# Changing a nanobody against a DUF3781 protein

The target is a DUF3781 domain-containing protein from Flavobacteriales.

Target sequence: MKNYKKELIDKIGYTELVYGRIKKKLTLDFTNDKIEELILAIISETDEHDFIKTGKNIYITDNIRNIRLTINSYTNRIITADKLNKIKNAKNKQIS

Starting nanobody, numbered sequentially along the chain: QVQLVESGGGSVQPGESLRLSCQASGRIISKSFMAWYRQAPGKQRELVARITVDGGSNYGDSAWGRFTISRDNTRNTVYLQMTSLNVEDTAVYYCNGFRTEYVGGLLAYDYWGRGTQVTVSS

In silico complex, binder last:
């Protein structure tokens, strides 16, 4: 496996609309520059062996920050970022 | 209390080089996404260079091919090597450190230096 992480960190691209999408999905009041820094930090701090390719998309899941990135592998553009809600969405409260 | 202090700015002629340094008062550089931004009079602050915790780098359009960001975690310092300087590079250059953690929600730490002036003129 080639070091795709380093290429992605160097080349990742952002469309104008993606900043608003990410801010809304993550409920963040960040400037566009800070959104970019968050995205790059997630990519850098996730083991490349844990990147999941499905079709043309790469998914990077950061369980520490509770965020998943969706990136187009052909263009290296971020498509979206989402909160990881699987514990809350599953309603796995066994006692109550 | 974390403080970032830039140094190495000054006045140079077009075509010359400068090396900027940024040092932190606490041991935060090895844990932080680090960056250089700049702001020229009458312009918005713009990205110059970024370096991840693991040493990956990403550059703004204005810096491509001429500037290099690096970090030295043992000296708690981040550098910006600037070459082939021109008048359009005249600005205040700011060091920035950024990290996040998840504590019931996403918490961000955003550290800024006070800047160092770089002036390129004949």
């Amino acid at each position: 496996m080639k070091n795709y992480k380093k290429e992605l960190i160097d080349k990742i691209g952002y469309t104008e609309l993606v900043y608003g999408r990410i801010k809304k999905k993550l409920t963040l009041d960040f400037t566009n520059d800070k959104i970019e820094e968050l995205i790059l930090a997630i990519i850098s701090e996730t083991d490349e062996h844990d990147f999941i390719k499905t079709g043309k998309n790469i998914y990077i899941t950061d369980n520490i920050r509770n965020i998943r990135l969706t990136i187009n592998s052909y263009t290296n553009r971020i498509i979206t970022a989402d909160k990881l809600n699987k514990i809350k969405n599953a309603k796995n409260k066994q006692i109550s | 209390q974390v403080q970032l202090v830039e140094s190495g700015g000054g006045s140079v002629q077009p075509g010359e080089s400068l090396r900027l340094s940024c040092q932190a008062s606490g041991r935060i550089i090895s844990k932080s996404f680090m960056a250089w931004y700049r702001q020229a009079p009458g312009k918005q602050r713009e990205l110059v260079a970024r370096i991840t915790v693991d040493g990956g780098s990403n550059y703004g359009d204005s810096a491509w091919g001429r500037f290099t960001i690096s970090r030295d975690n043992t000296r708690n310092t981040v550098y910006l090597q600037m070459t082939s300087l021109n008048v359009e590079d005249t600005a205040v250059y700011y060091c920035n450190g950024f990290r996040t953690e998840y504590v019931g929600g996403l918490l961000a730490y955003d550290y800024w230096g006070r800047g160092t002036q770089v002036t390129v003129s004949s």

All structures and outcomes here are computed, with each effect judged at a predicted interface rather than measured.

## Valine 53 to leucine and aspartate 110 to leucine

What happens when the nanobody takes two changes, valine 53 to leucine in CDR2 and aspartate 110 to leucine in CDR3? By the model, this mutant is far less likely to bind than the template, meaning the best design so far, here the starting one.

Val53 only grazes the target's Glu45, but Asp110 forms a salt bridge with the target's Lys34, which leucine cannot do. That loss is a plausible cause, though the mutant has no reliable pose and the two changes cannot be separated.

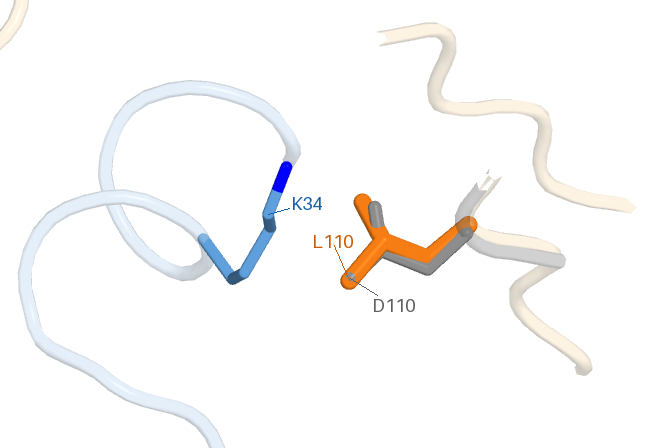
Aspartate 110 to leucine, laid onto the template's pose by the target's Lys34, with the old side chain gray, the new one orange and the target blue. Dashes in these pictures mark polar contacts in a single prediction; the discussion ignores those that don't recur across predictions.

## Threonine 52 to tyrosine

How does CDR2 respond to changing threonine 52 to tyrosine? Predicted affinity decreases.

Thr52 rests against the target's Ser44, and the larger tyrosine also reaches its Ile9. The pose shifts, bringing the binder's Val53 against target Glu45 and its Asp54 into a salt bridge with target Lys5. However, the binder's Tyr37 loses its hold on target Asp33 and Glu37, and its Arg50 loses a hydrogen bond to the Asp33 backbone. The ring seems to gain contacts at the edge at the expense of central ones.

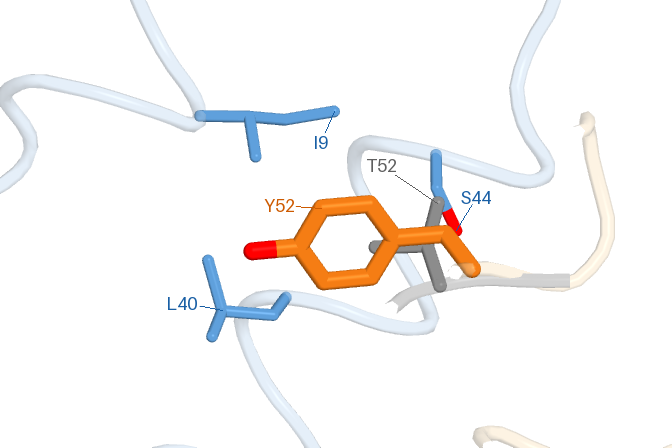
Threonine 52 to tyrosine, with the target's Ile9, Leu40 and Ser44.

## Arginine 50 to lysine

What if one positive residue replaces another in CDR2, arginine 50 to lysine? The calculation strongly disfavors it.

Arg50 forms salt bridges with the target's Asp33, Glu36 and Glu37 and a hydrogen bond to the Asp33 backbone. With lysine, the model cannot place the nanobody with confidence. Arginine's broad guanidinium group can engage several partners at once, which lysine's single amino group probably cannot match.

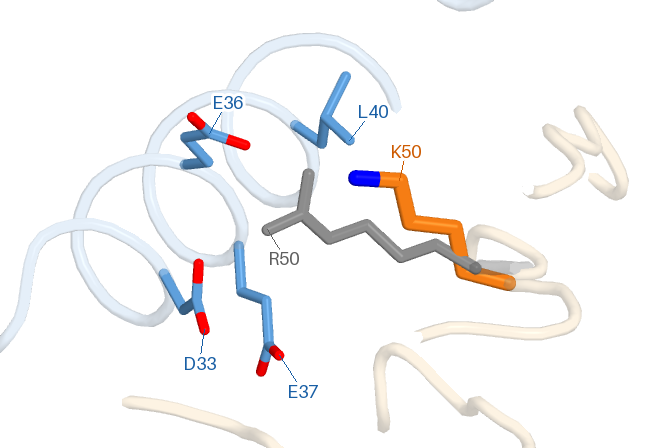
Arginine 50 to lysine, with the target's Asp33, Glu36, Glu37 and Leu40.

## Valine 53 to lysine

And what does valine 53 to lysine do in the same loop? Predicted affinity increases, and this mutant becomes the template.

Where valine hardly reaches the target's Glu45, lysine lies along it and forms a salt bridge. A long, positive side chain appears to put a nearby acid to use.

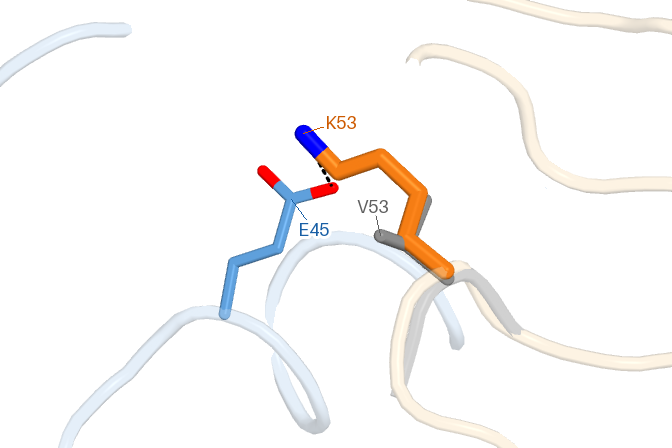
Valine 53 to lysine, with the target's Glu45.

## Alanine 35 to methionine and threonine 52 to serine

How does alanine 35 to methionine in CDR1 fare together with threonine 52 to serine in CDR2? The pair is far inferior by the score.

Met35 presses against the target's Glu37, which alanine only brushed, while Ser52 nearly lets go of target Ser44. The binder's Arg45 gains a salt bridge to target Asp33, and its Arg50 meets target Leu40. But the binder's Phe33 comes away from target Glu37 and Ala41, and its Tyr37 from target Asp33. Methionine may crowd its neighbors, or threonine's methyl group may be missed.

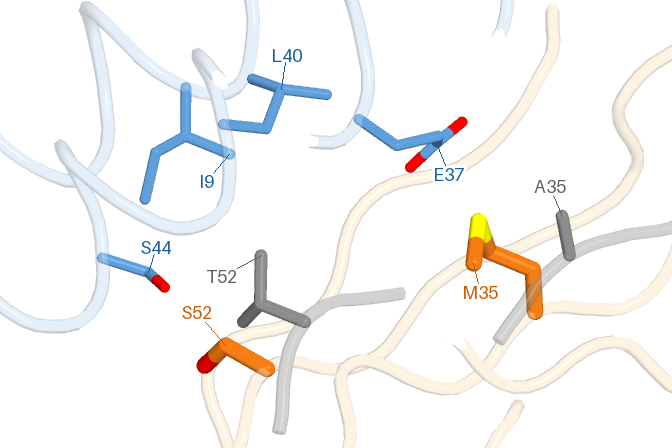
Threonine 52 to serine and alanine 35 to methionine, with the target's Ile9, Glu37, Leu40 and Ser44.

## Phenylalanine 33 to tyrosine and phenylalanine 98 to leucine

What follows from changing phenylalanine 33 to tyrosine in CDR1 and phenylalanine 98 to leucine in CDR3? The model makes binding much less likely.

In the template, Phe33 covers the target's Glu37, Leu40 and Ala41, while Phe98 sits among its Phe30, Lys34, Glu37 and Leu38. Both rings lie against the same helix. The mutant yields no trustworthy pose, so the added hydroxyl, the lost ring or both could be responsible.

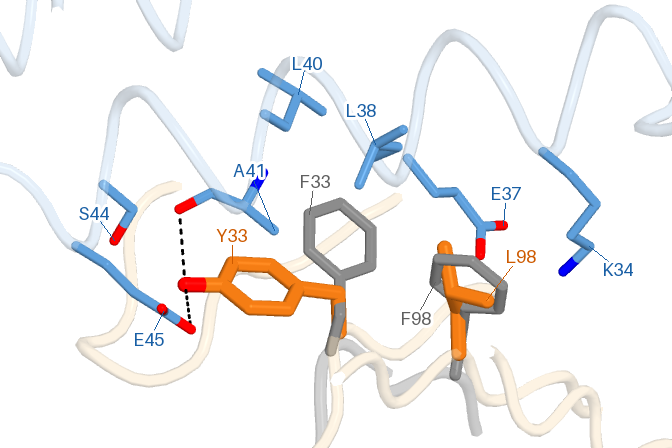
Phenylalanine 33 to tyrosine and phenylalanine 98 to leucine, with the target's Lys34, Glu37, Leu38, Leu40, Ala41, Ser44 and Glu45.

## Serine 57 to threonine and leucine 107 to serine

What about serine 57 to threonine in CDR2, combined with leucine 107 to serine in CDR3? This mutant is superior by the score, and both changes are carried forward.

Residue 57 skims the target's Ile9 and Asp10 before and after, and residue 107 has no lasting contact in either form. The binder's Phe98 even loses touch with target Phe30. The contacts do not explain the gain, and neither change can be credited alone.

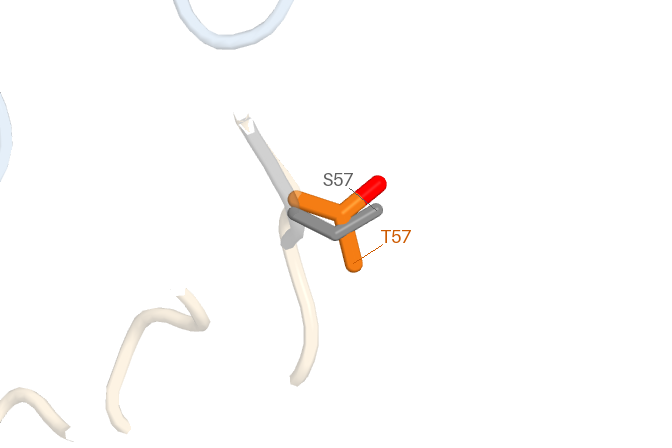
Serine 57 to threonine, with no target residue near enough to be drawn.

## Threonine 100 to arginine

Does changing threonine 100 to arginine suit CDR3? Predicted affinity decreases sharply.

Thr100 makes a hydrogen bond with the target's Arg65, and the mutant has no dependable pose. Putting a bulky positive side chain beside another arginine probably brings both repulsion and crowding.

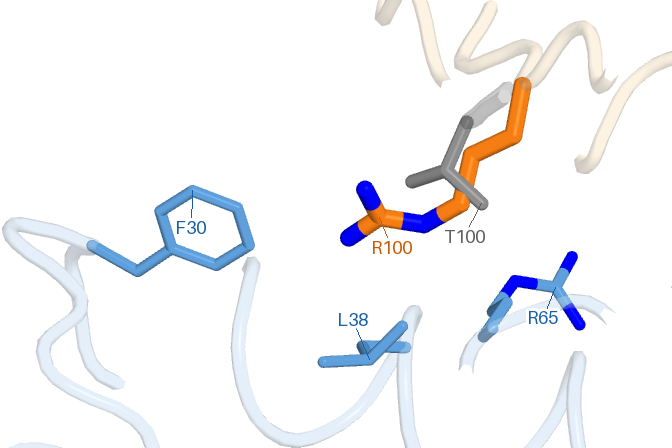
Threonine 100 to arginine, laid onto the template's pose, with the target's Phe30, Leu38 and Arg65.

## Lysine 53 to leucine and phenylalanine 98 to tryptophan

Where do lysine 53 to leucine and phenylalanine 98 to tryptophan take the design? It is heavily disfavored by the calculation.

Leu53 still touches the target's Glu45 but cannot form the salt bridge. Trp98 meets the same target residues as phenylalanine: Lys34, Glu37 and Leu38. The binder's Thr52 and Asp54 gain hydrogen bonds to target Ser44, and Asp54 pairs with target Lys5, yet these do not compensate. The lost charge at 53 probably contributes, while tryptophan's share is unknown.

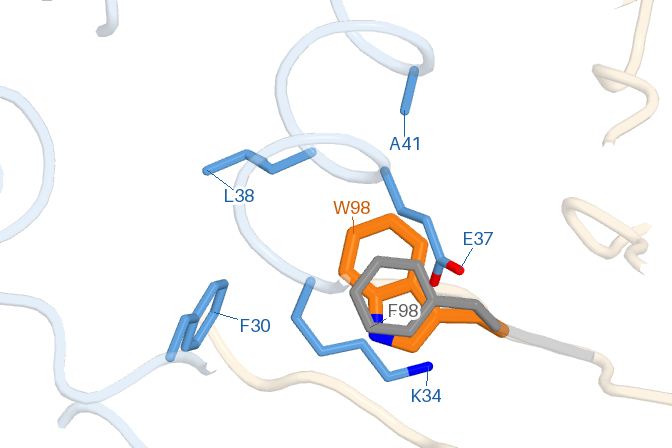
Phenylalanine 98 to tryptophan, with the target's Phe30, Lys34, Glu37, Leu38 and Ala41.

## Phenylalanine 33 to leucine

What is the effect of phenylalanine 33 to leucine by itself? The mutant is more likely to bind, by the model, and takes over as the template.

Leucine keeps the contacts with target Glu37 and Leu40 and gives up Ala41, while the binder's Asp54 gains a hydrogen bond to target Ser44. A smaller hydrophobic side chain may let neighboring CDR2 settle more comfortably against the helix.

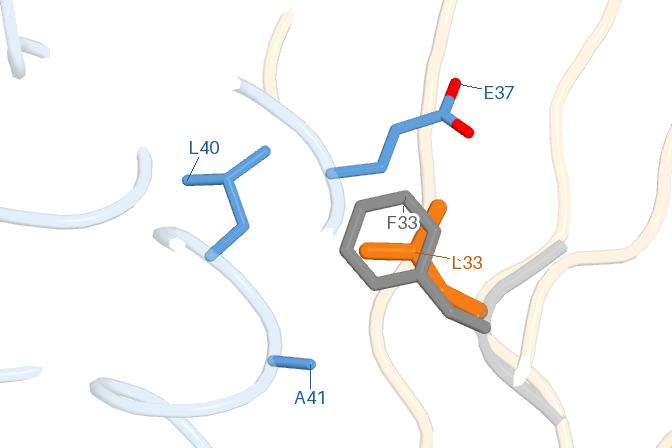
Phenylalanine 33 to leucine, with the target's Glu37, Leu40 and Ala41.

## Aspartate 110 to asparagine

How does the design take aspartate 110 to asparagine? It comes out inferior by the score.

Asparagine has nearly the same shape and still lies against the target's Lys34, but the salt bridge is gone. This points to the negative charge as the useful feature, in keeping with the earlier mutant carrying Leu110.

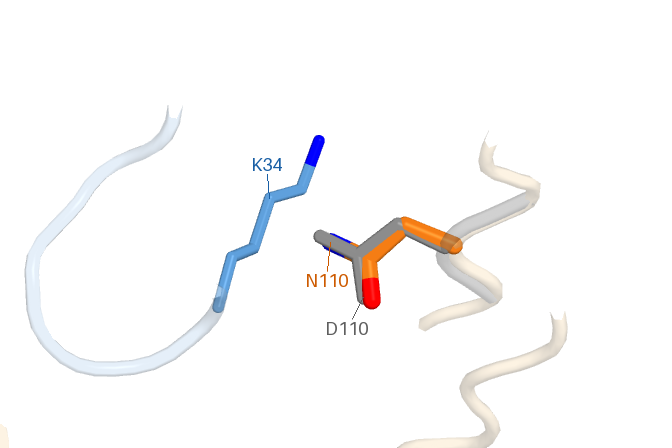
Aspartate 110 to asparagine, with the target's Lys34.

## Glycine 56 to valine

What comes of adding a side chain in CDR2, glycine 56 to valine? The calculation disfavors this mutant.

Glycine scarcely touches the target's Ile9, whereas valine contacts both Ile9 and Lys6. Meanwhile the binder's Asp54 loses its hydrogen bond to target Ser44. Glycine may allow a loop shape that branched valine disturbs.

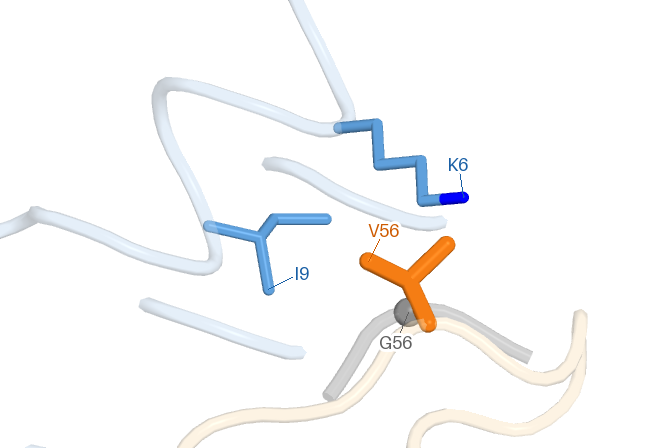
Glycine 56 to valine, with the target's Lys6 and Ile9.

## Lysine 53 to glutamine and threonine 100 to serine

What happens with lysine 53 to glutamine alongside threonine 100 to serine? Binding becomes less likely, by the model.

Ser100 preserves the hydrogen bond to the target's Arg65. Gln53 loses the salt bridge and makes only glancing contact with target Ser44 and Glu45. The missing charge is the likelier cause, given lysine's earlier gain, although serine is not tested alone.

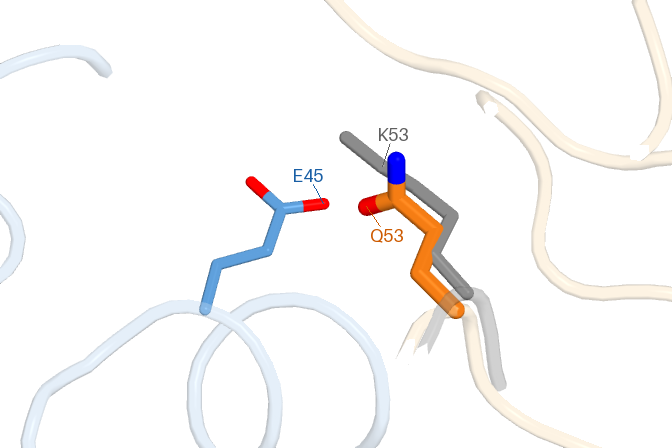
Lysine 53 to glutamine, with the target's Glu45.

## Leucine 33 to histidine

How does leucine 33 to histidine compare with the template? It is far inferior by the score.

Histidine leaves the target's Glu37 and Leu40 for Ala41 and Glu45, forming a hydrogen bond with the latter. The binder's Arg50 now touches target Leu40. The new polar bond seems a poor exchange for leucine's hydrophobic fit.

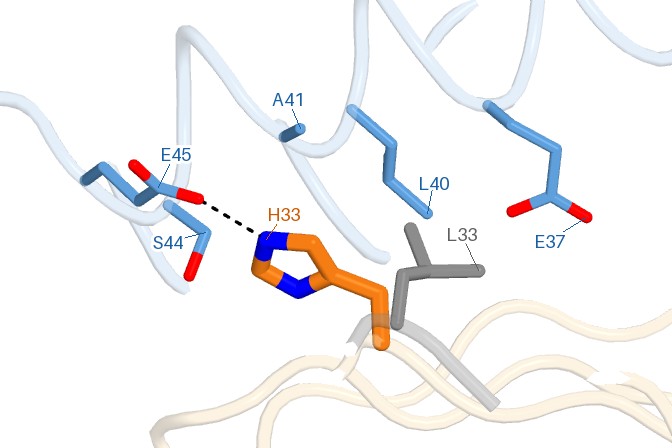
Leucine 33 to histidine, with the target's Glu37, Leu40, Ala41, Ser44 and Glu45.

## Leucine 33 to arginine and phenylalanine 98 to asparagine

What if leucine 33 to arginine is paired with phenylalanine 98 to asparagine? Predicted affinity decreases greatly.

Leu33 had rested on target Glu37 and Leu40, and Phe98 on target Lys34, Glu37 and Leu38. No convincing pose emerges once both are polar. Despite its charges, this helix probably needs greasy partners for its leucines and the carbon stems of its charged residues, though the two changes' shares are unresolved.

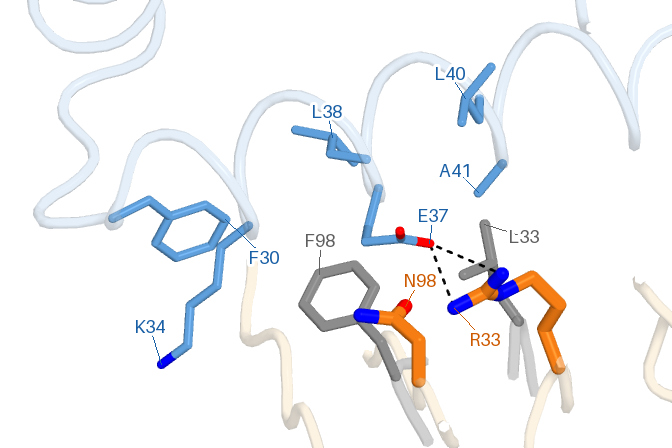
Phenylalanine 98 to asparagine and leucine 33 to arginine, with the target's Phe30, Lys34, Glu37, Leu38, Leu40 and Ala41.

## Leucine 33 to phenylalanine and glycine 56 to alanine

How do leucine 33 to phenylalanine and glycine 56 to alanine work together? The combination is disfavored by the calculation.

Phe33 regains target Ala41, Ala56 leans on target Ile9, and the binder's Arg50 lies closer against target Glu36. These added contacts do not explain the decline. Undoing the favored leucine could account for it, leaving alanine's effect uncertain.

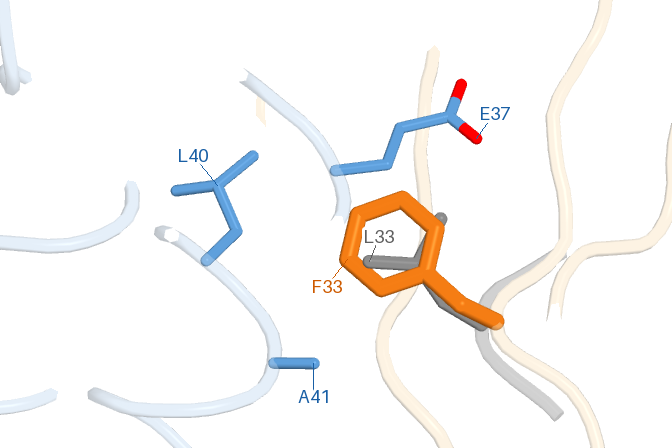
Leucine 33 to phenylalanine, with the target's Glu37, Leu40 and Ala41.

## Alanine 108 to methionine

What does alanine 108 to methionine do in CDR3? Predicted affinity is essentially unchanged, and the template keeps alanine.

Methionine retains the contact with target Phe30 and extends to Lys34, and the binder's Phe98 meets target Phe30 again. There appears to be room here, but filling it brings no clear benefit.

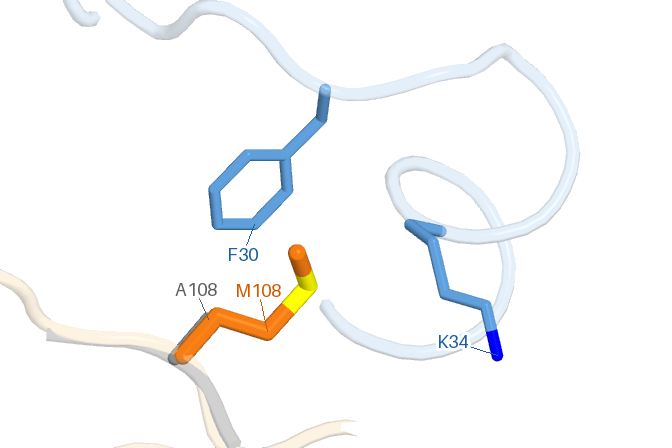
Alanine 108 to methionine, with the target's Phe30 and Lys34.

## What this target wants from a binder

The best design carries phenylalanine 33 to leucine, valine 53 to lysine, serine 57 to threonine and leucine 107 to serine. It is far superior to the start by the score, and its interface is predicted with confidence.

Its sequence is: QVQLVESGGGSVQPGESLRLSCQASGRIISKSLMAWYRQAPGKQRELVARITKDGGTNYGDSAWGRFTISRDNTRNTVYLQMTSLNVEDTAVYYCNGFRTEYVGGLSAYDYWGRGTQVTVSS

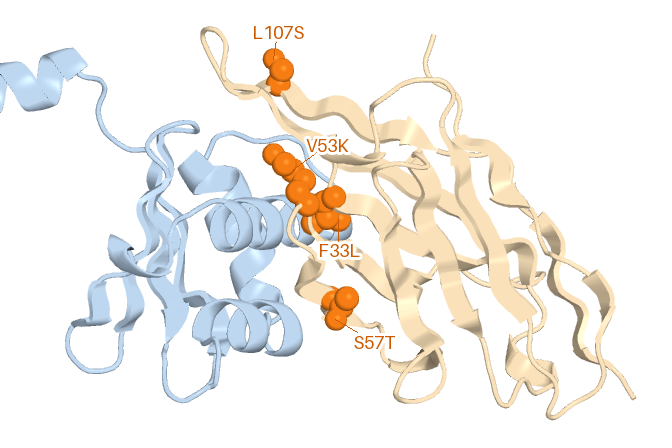
The whole final complex, with the target pale blue, the binder pale orange and the side chains that differ from the start as orange spheres.

The predictions favor matching the charges along the target's helix from Asp33 to Glu45. The binder's Arg50 serves the cluster of Asp33, Glu36 and Glu37, its Lys53 pairs with Glu45, and its Asp110 pairs with Lys34. Between these, the model prefers hydrophobic side chains: leucine at 33 against target Leu40, and phenylalanine at 98 against target Leu38, although 98 is only ever changed in pairs.

Around this core, the favored design keeps threonine at 52, glycine at 56 and a small hydroxyl side chain at 100 for target Arg65. The binder's Tyr37, Asp54, Asn58, Asn96, Tyr102 and Leu106 also contribute contacts, but their alternatives are untested.

The calculations argue against lysine at 50, neutral residues at 53 or 110, polar residues at 33, arginine at 100, and extra bulk at 52 or 56. Added contacts alone do not raise predicted affinity here, especially when they displace established ones.